Designing a nanobody against a DUF3630 family protein

A tryptophan sits in a loop of the target, a DUF3630 family protein from unclassified Okeania, beside strands that mix hydrophobic and charged side chains. The structures here are computer models, and every effect on binding is predicted from them rather than measured.

Target sequence: MTQQQIATSPGLLEQLQELLQHPDFGFDVEIEQLTGATIYTFDTERSNFDLILESQSAILMQYYFIPSPDGEIDYWDVEFKKAHQIESVQKFLDLIK

Starting nanobody: QVQLQESGGGSVQAGGSLTLSCAASGYGAVILIMGWFRQAPGKENEGVAAIRIRGGSTTYADSVKGRFTISRDNAKDTVYLRMNSLKPEDTAIYYCASLALLLDTGTPHNYWGQGTQVTVSS

Predicted complex (target, then binder):
């Protein structure tokens, strides 16, 4: 194997997708046609998330749209977004709590 | 590789309306957020509106709330800024902006259009 189902690490993306099919999640899901990426969109009280699954990667984009009664909108500040490489289901679960 | 093309700018009298559009194209990237900034002569860039492409949540500068509406066309990676009740203070170059995730690197990047002029005369 090099093999047949060999040196590939296929379990993470399948495990994430299996978890995300659970009906208690209010996920919005789309396949991005030009890239083939599967994108899960969901929100918590403090963050909006896009989980982007493509080939052999899982990236969780986290956005903080913090309203400011006194301030200007700052949509593009690095403090208001982060990209997390997801290496395990547990890391995903820890980030979305 | 994301390219942004604005259109729809022009001149209008105060109280009038305009709609700007921004078409995004590219490869190897997932568009996540699109929005608009503006810059009037002698002023700093001001964020105007943004939309999260999935989920559809929007945010607006206080100066345009109730007058401007951002929306998207899901099928075409195009966003629109409908501007109603225009004032001379809205005169500016309007820039489309995009946040995209590059799939090769797994990193987000900002992209900007060339700008389109909006002029509101009294």
């Amino acid at each position: 194997m090099t093999q047949q189902q060999i040196a590939t690490s296929p379990g993470l993306l399948e495990q994430l997708q299996e978890l995300l099919q659970h009906p208690d999640f209010g996920f919005d899901v789309e396949i991005e046609q030009l890239t083939g990426a599967t994108i899960y969109t969901f929100d918590t009280e403090r963050s909006n998330f896009d989980l982007i699954l493509e080939s052999q990667s899982a990236i969780l984009m986290q956005y903080y749209f913090i309203p400011s009664p006194d301030g200007e909108i700052d949509y593009w500040d690095v403090e208001f977004k982060k990209a997390h490489q997801i290496e395990s289901v547990q890391k995903f679960l820890d980030l979305i709590k | 590789q994301v390219q942004l093309q604005e259109s729809g700018g022009g001149s209008v009298q105060a109280g009038g309306s305009l709609t700007l559009s921004c078409a995004a194209s590219g490869y190897g990237a997932v568009i996540l957020i699109m929005g608009w900034f503006r810059q009037a002569p002698g002023k700093e860039n001001e964020g105007v509106a943004a939309i999260r492409i999935r989920g559809g949540s929007t945010t607006y500068a206080d100066s345009v709330k109730g007058r401007f509406t951002i929306s998207r066309d899901n099928a075409k990676d195009t966003v629109y800024l409908r501007m109603n009740s225009l004032k001379p203070e809205d005169t500016a170059i309007y820039y489309c902006a995009s946040l995209a995730l590059l799939l090769d690197t797994g990193t987000p990047h900002n992209y900007w259009g060339q700008g389109t002029q909006v002029t509101v005369s009294s």

Initially, the nanobody's I33, F37 and A97 rest against that tryptophan, W76, while its R52 forms salt bridges with target D43 and D50. Each variant alters the nanobody's binding loops, CDR1 to CDR3, and is compared with the template, the best design so far. Only an improvement is carried forward. Numbering runs sequentially along each chain.

1. What is the expected outcome of A to S at position 50, R to Y at 52 and L to F at 103? Probably much diminished binding. No reliable complex emerges, so the new contacts are unknown. Tyrosine lacks the charge that pairs CDR2 with target D43 and D50, which may contribute.

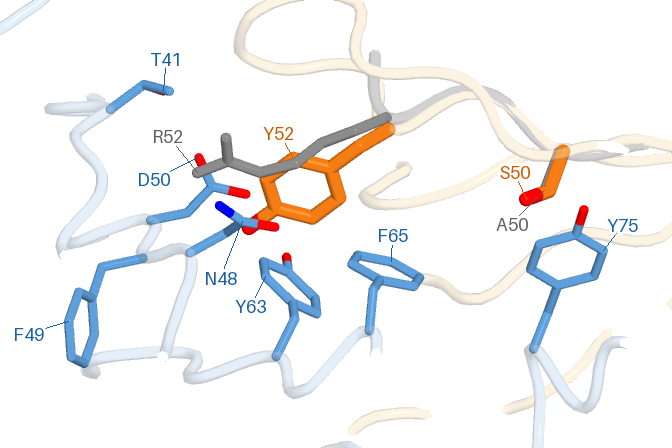
R to Y at 52 and A to S at 50, overlaid on the earlier pose near target D50 and Y75, with old side chains gray, new ones orange and target residues blue. Only one of the repeated predictions is pictured each time, with dashes for its possible hydrogen bonds; the text counts only contacts that most of the models share.

2. Does T to A at position 59 with N to D at 110 tighten or loosen predicted binding? It tightens it, making this the template. In CDR3, N110 only grazes target W76, whereas D110 hydrogen-bonds to it and pairs with target K81. In CDR2, A59 settles against target P67, so either replacement could help.

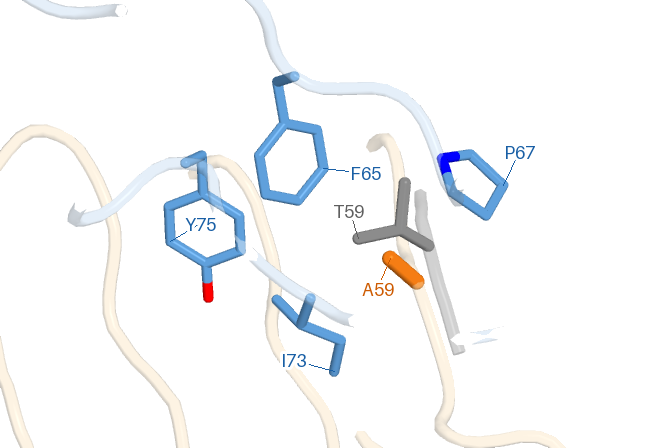
T to A at 59, near target P67, I73 and Y75.

3. Is modelled binding worse or better with I to R at position 33, L to G at 99 and L to T at 101? Far worse, with no dependable pose. The old side chains cover target aromatics, K81 and the I52 patch respectively, so lost hydrophobic packing is a likely cause.

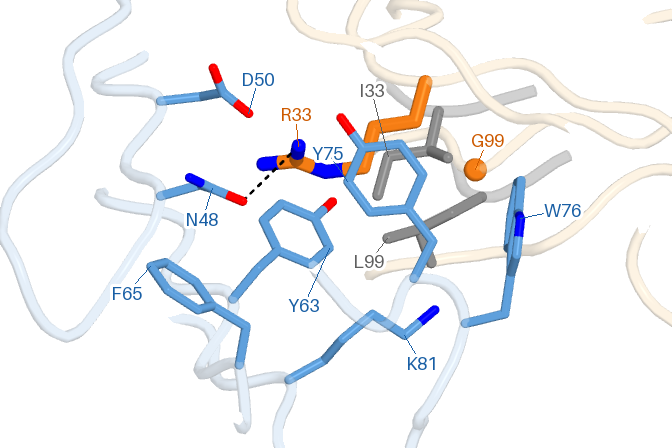
I to R at 33 and L to G at 99, near target Y63, W76 and K81.

4. What is the predicted effect of S to V at position 57 and A to G at 59? Neutral, so the template stays. These CDR2 positions give up close contact with target F65 and P67, suggesting that those contacts matter little.

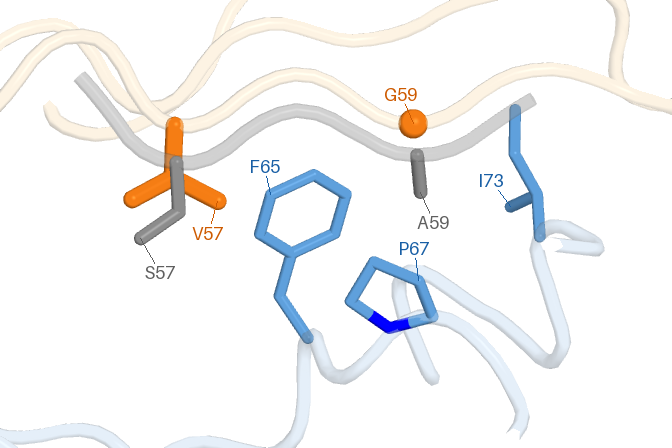
A to G at 59 and S to V at 57, near target F65, P67 and I73.

5. What should we expect from R to Y at position 52 and S to G at 57? Probably diminished binding. The tyrosine hydrogen-bonds to target D50 but cannot reproduce arginine's salt bridges, a plausible cost beside acidic residues. The glycine also loses touch with target F65.

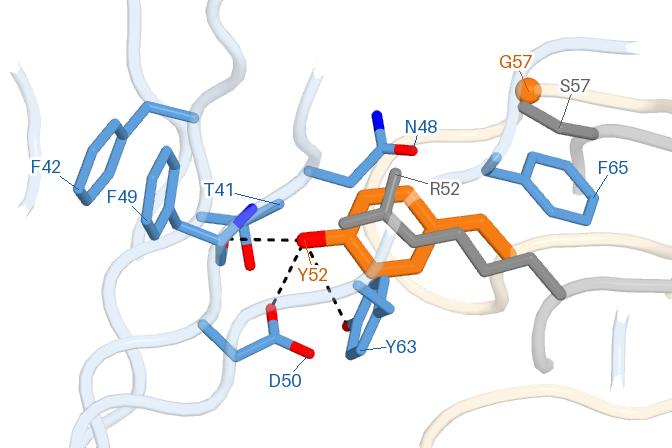
R to Y at 52 and S to G at 57, near target F49, D50 and F65.

6. Is predicted binding tighter or looser with A to T at position 59, L to A at 99 and P to E at 108? Tighter, and this becomes the template. In CDR3, E108 keeps proline's contact with target M61, adding a hydrogen bond to Y63 and a salt bridge to K81. Position 99 trades target K81 for W76, perhaps making room for the glutamate, while 59 regains its original threonine.

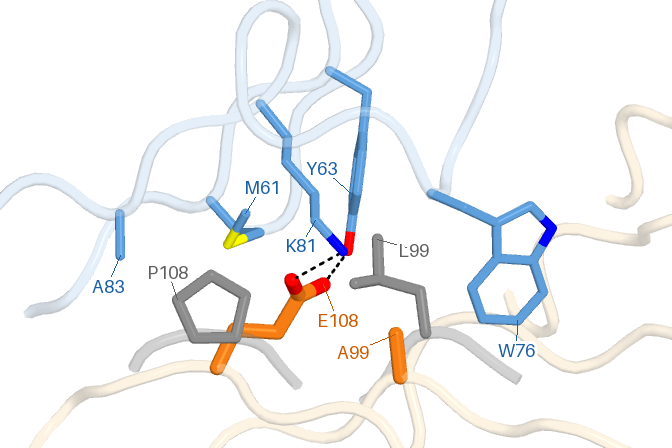
P to E at 108 and L to A at 99, near target M61, Y63, W76 and K81.

7. Is computed binding worse or better with A to V at position 29, V to I at 30 and S to G at 57? Neither, and the template stands. In CDR1, the larger I30 reaches target E32 and T35 as well as I39, but the nanobody's K76 loses a salt bridge to target E32. Gains and losses may cancel.

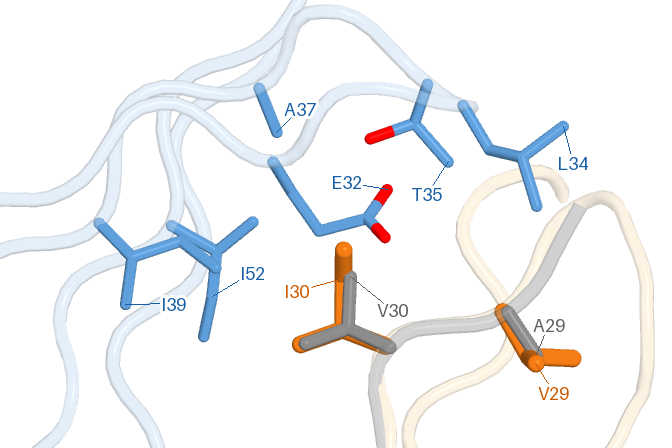
V to I at 30 and A to V at 29, near target E32, T35 and I39.

8. What is the predicted effect of V to N at position 30, T to D at 59 and D to S at 110? Strongly negative, with no trustworthy pose. Serine cannot keep the salt bridge to target K81, and polar asparagine probably suits target I39 less than valine does.

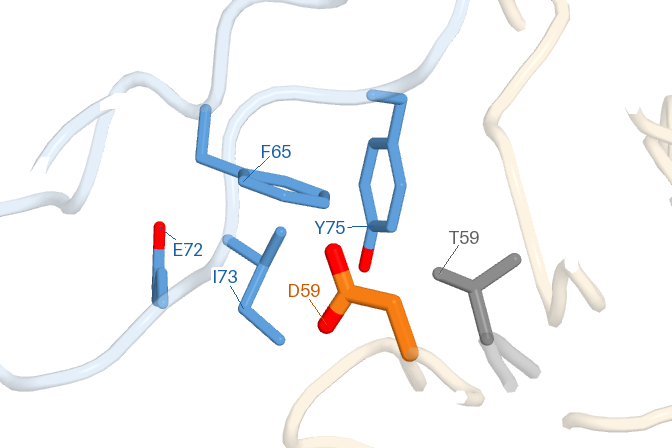
T to D at 59, near target E72, I73 and Y75.

9. What is the expected outcome of A to V at position 29, V to I at 30 and H to R at 109? Probably improved binding, giving a new template. The contacts do not explain it: the nanobody's I30 still meets target I39, while its V29 and R109 have no lasting partner. Comparison with variant 7 points to gaining R109, keeping S57, or both.

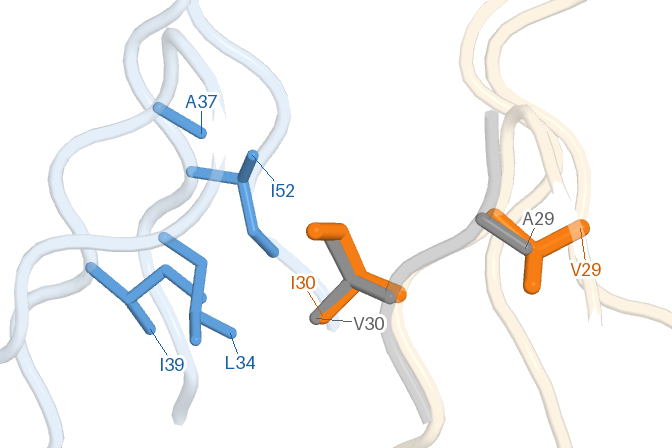
V to I at 30 and A to V at 29, near target L34, A37 and I39.

10. Would I to Q at position 33, S to G at 57 and A to N at 99 tighten or loosen modelled binding? Loosen it greatly. Both new amides still touch target W76, but the nanobody shifts and its R52 loses the salt bridge to target D43. Polar groups may fit this aromatic patch poorly.

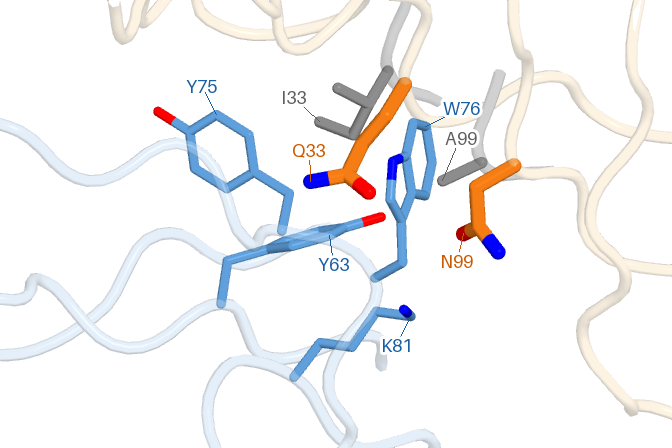
I to Q at 33 and A to N at 99, near target Y63, Y75 and W76.

11. Is predicted binding worse or better with R to L at position 54, L to I at 101 and T to N at 105? Far worse. In CDR2, leucine forfeits the salt bridge to target E32. The isoleucine keeps its predecessor's partners and the asparagine adds a backbone hydrogen bond with target Q85, so the lost charge is a reasonable suspect.

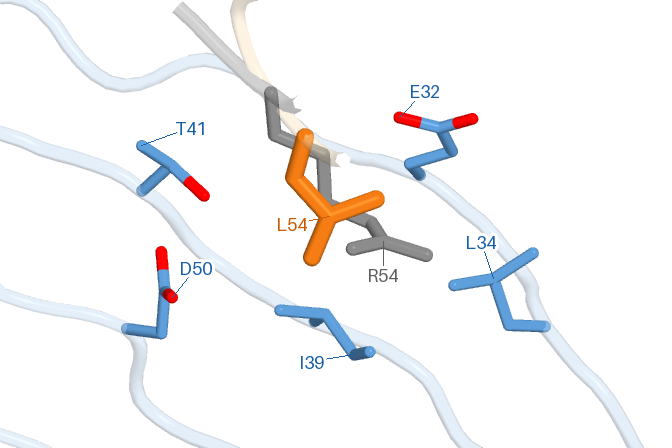
R to L at 54, near target E32, L34 and I39.

12. What is the computed effect of M to F at position 34 and T to Q at 105? Negative. Neither new side chain does more than brush the target. The cost may be indirect, since the nanobody's L32 leaves target D50 and its E108 loses the hydrogen bond to target Y63.

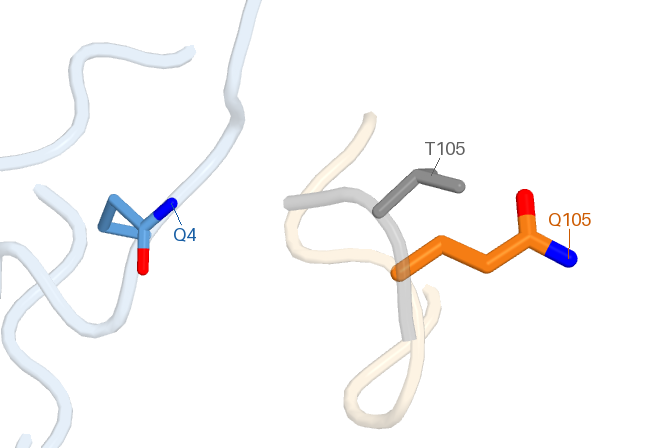
T to Q at 105, shown with target Q4.

13. What should we expect from R to S at position 52, L to I at 101 and L to N at 102? Probably much diminished binding, and no convincing complex forms. Short, neutral serine seems unable to replace arginine's bonds to the target's aspartates and backbone.

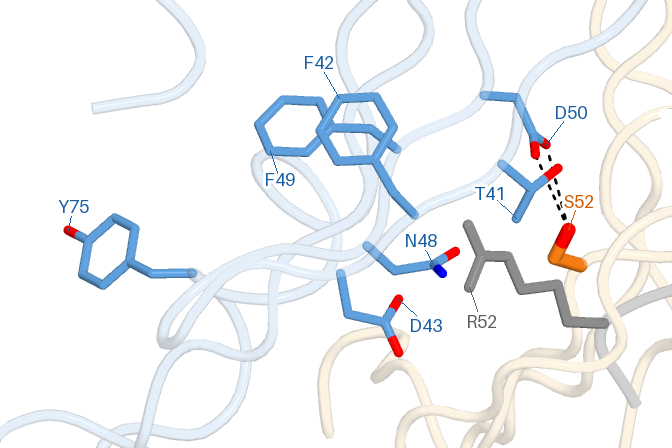
R to S at 52, near target F42, D43, F49 and D50.

14. Is predicted binding tighter or looser with A to F at position 99 and E to M at 108? Much looser. Both new side chains lie against target M61 and K81, but glutamate's salt bridge and hydrogen bond disappear, as does alanine's contact with target W76. Hydrophobic bulk seems a poor substitute here.

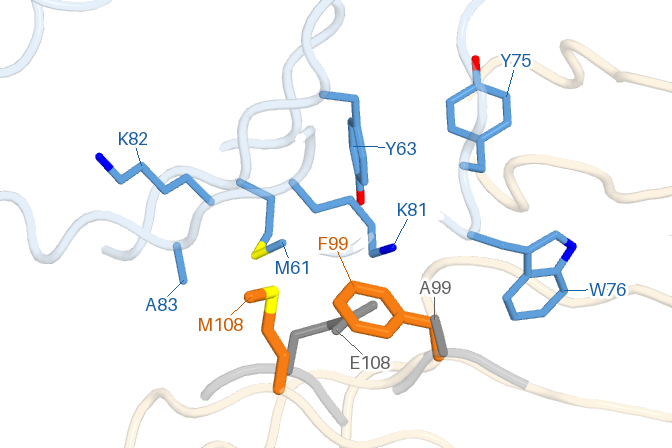
E to M at 108 and A to F at 99, near target M61, Y63 and K81.

15. Is modelled binding worse or better with R to K at position 52, L to V at 103 and G to R at 106? Far worse. Lysine still pairs with target D50 but loses D43 and the backbone bonds to F42 and F49, suggesting that arginine's branched tip matters beyond its charge. The new bulk at 106, against target I59, could also contribute.

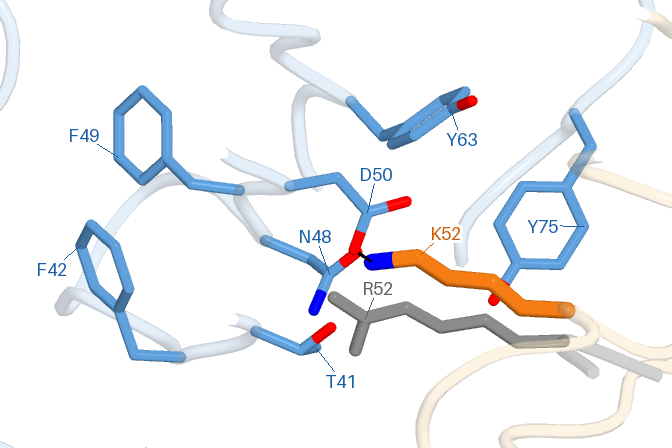
R to K at 52, near target F42, N48, F49 and D50.

16. What is the predicted effect of A to F at position 50, L to F at 101 and G to R at 106? Strongly negative. Although the arginine pairs with target E54, the nanobody moves and its E108 loses the hydrogen bond to target Y63. The new rings, against target W76 and I52 respectively, may be too large for the old fit.

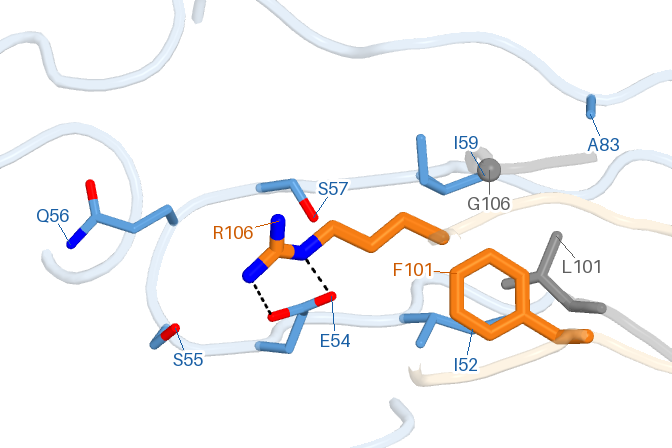
G to R at 106 and L to F at 101, near target I52, E54 and I59.

17. What is the expected outcome of L to F at position 32, G to R at 35 and R to N at 54? Probably much diminished binding. The phenylalanine touches more of the target, but the arginine brings positive charge near target K81 and the asparagine drops the salt bridge to target E32. The pose changes, plausibly because the charges match less well.

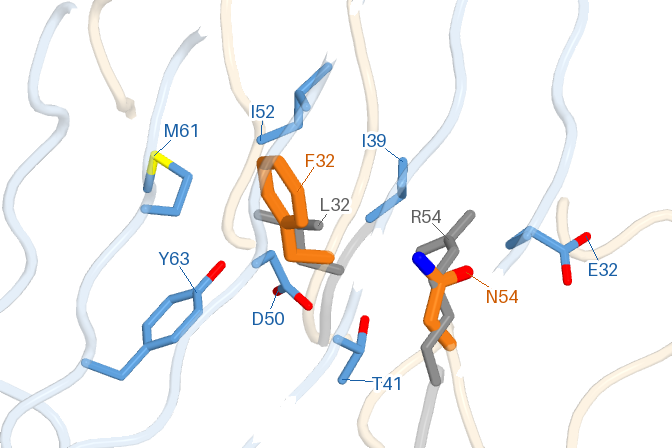
R to N at 54 and L to F at 32, near target E32, I39, D50 and M61.

18. Would I to R at position 30, L to R at 32 and R to K at 52 tighten or loosen predicted binding? Loosen it greatly, leaving no reliable pose. Charges replace the CDR1 side chains that cover hydrophobic target I39 and M61, probably compounding the loss of arginine at 52.

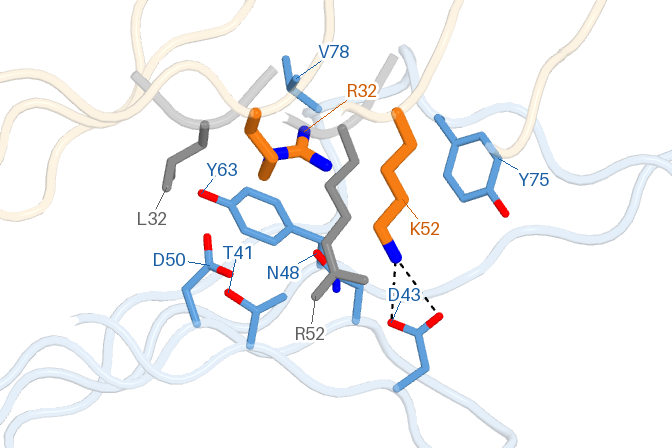
R to K at 52 and L to R at 32, near target D43, D50 and Y63.

The best design overall is variant 9: QVQLQESGGGSVQAGGSLTLSCAASGYGVIILIMGWFRQAPGKENEGVAAIRIRGGSTTYADSVKGRFTISRDNAKDTVYLRMNSLKPEDTAIYYCASAALLLDTGTERDYWGQGTQVTVSS

It carries A to V at position 29, V to I at 30, L to A at 99, P to E at 108, H to R at 109 and N to D at 110. It is predicted to bind far better than the starting nanobody, with moderate confidence in the modelled interface.

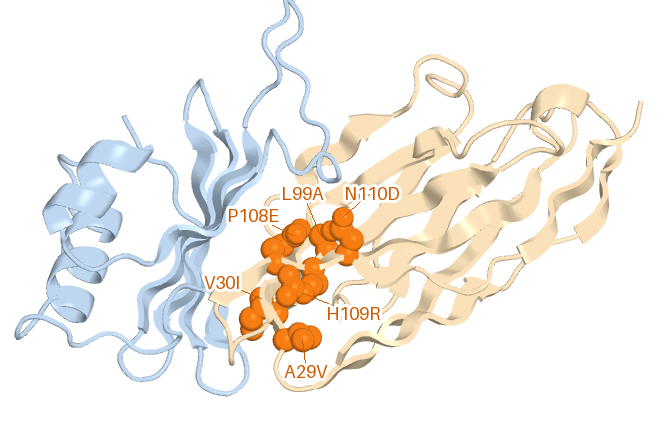
The final complex, with the target pale blue, the nanobody pale orange and side chains that differ from the start as orange spheres.

Because replacements come in groups, lessons about single positions remain inferences. The predictions favor arginine at nanobody position 52, reaching target D43, D50 and the nearby backbone, and another at 54, facing target E30 or E32. They favor acidic side chains at 108 and 110, paired with target K81.

Around these charges, the predictions favor modestly sized hydrophobic residues: the nanobody's I33, A50 and A99 join its F37 and A97 around target W76, while its I30, L32 and L101 cover target I39, M61 and the I52 and I59 patch respectively. They argue against polar or charged groups at those packing positions, new aromatic bulk at 50, 99 or 101, positive charge beside target K81, and giving up either CDR2 arginine.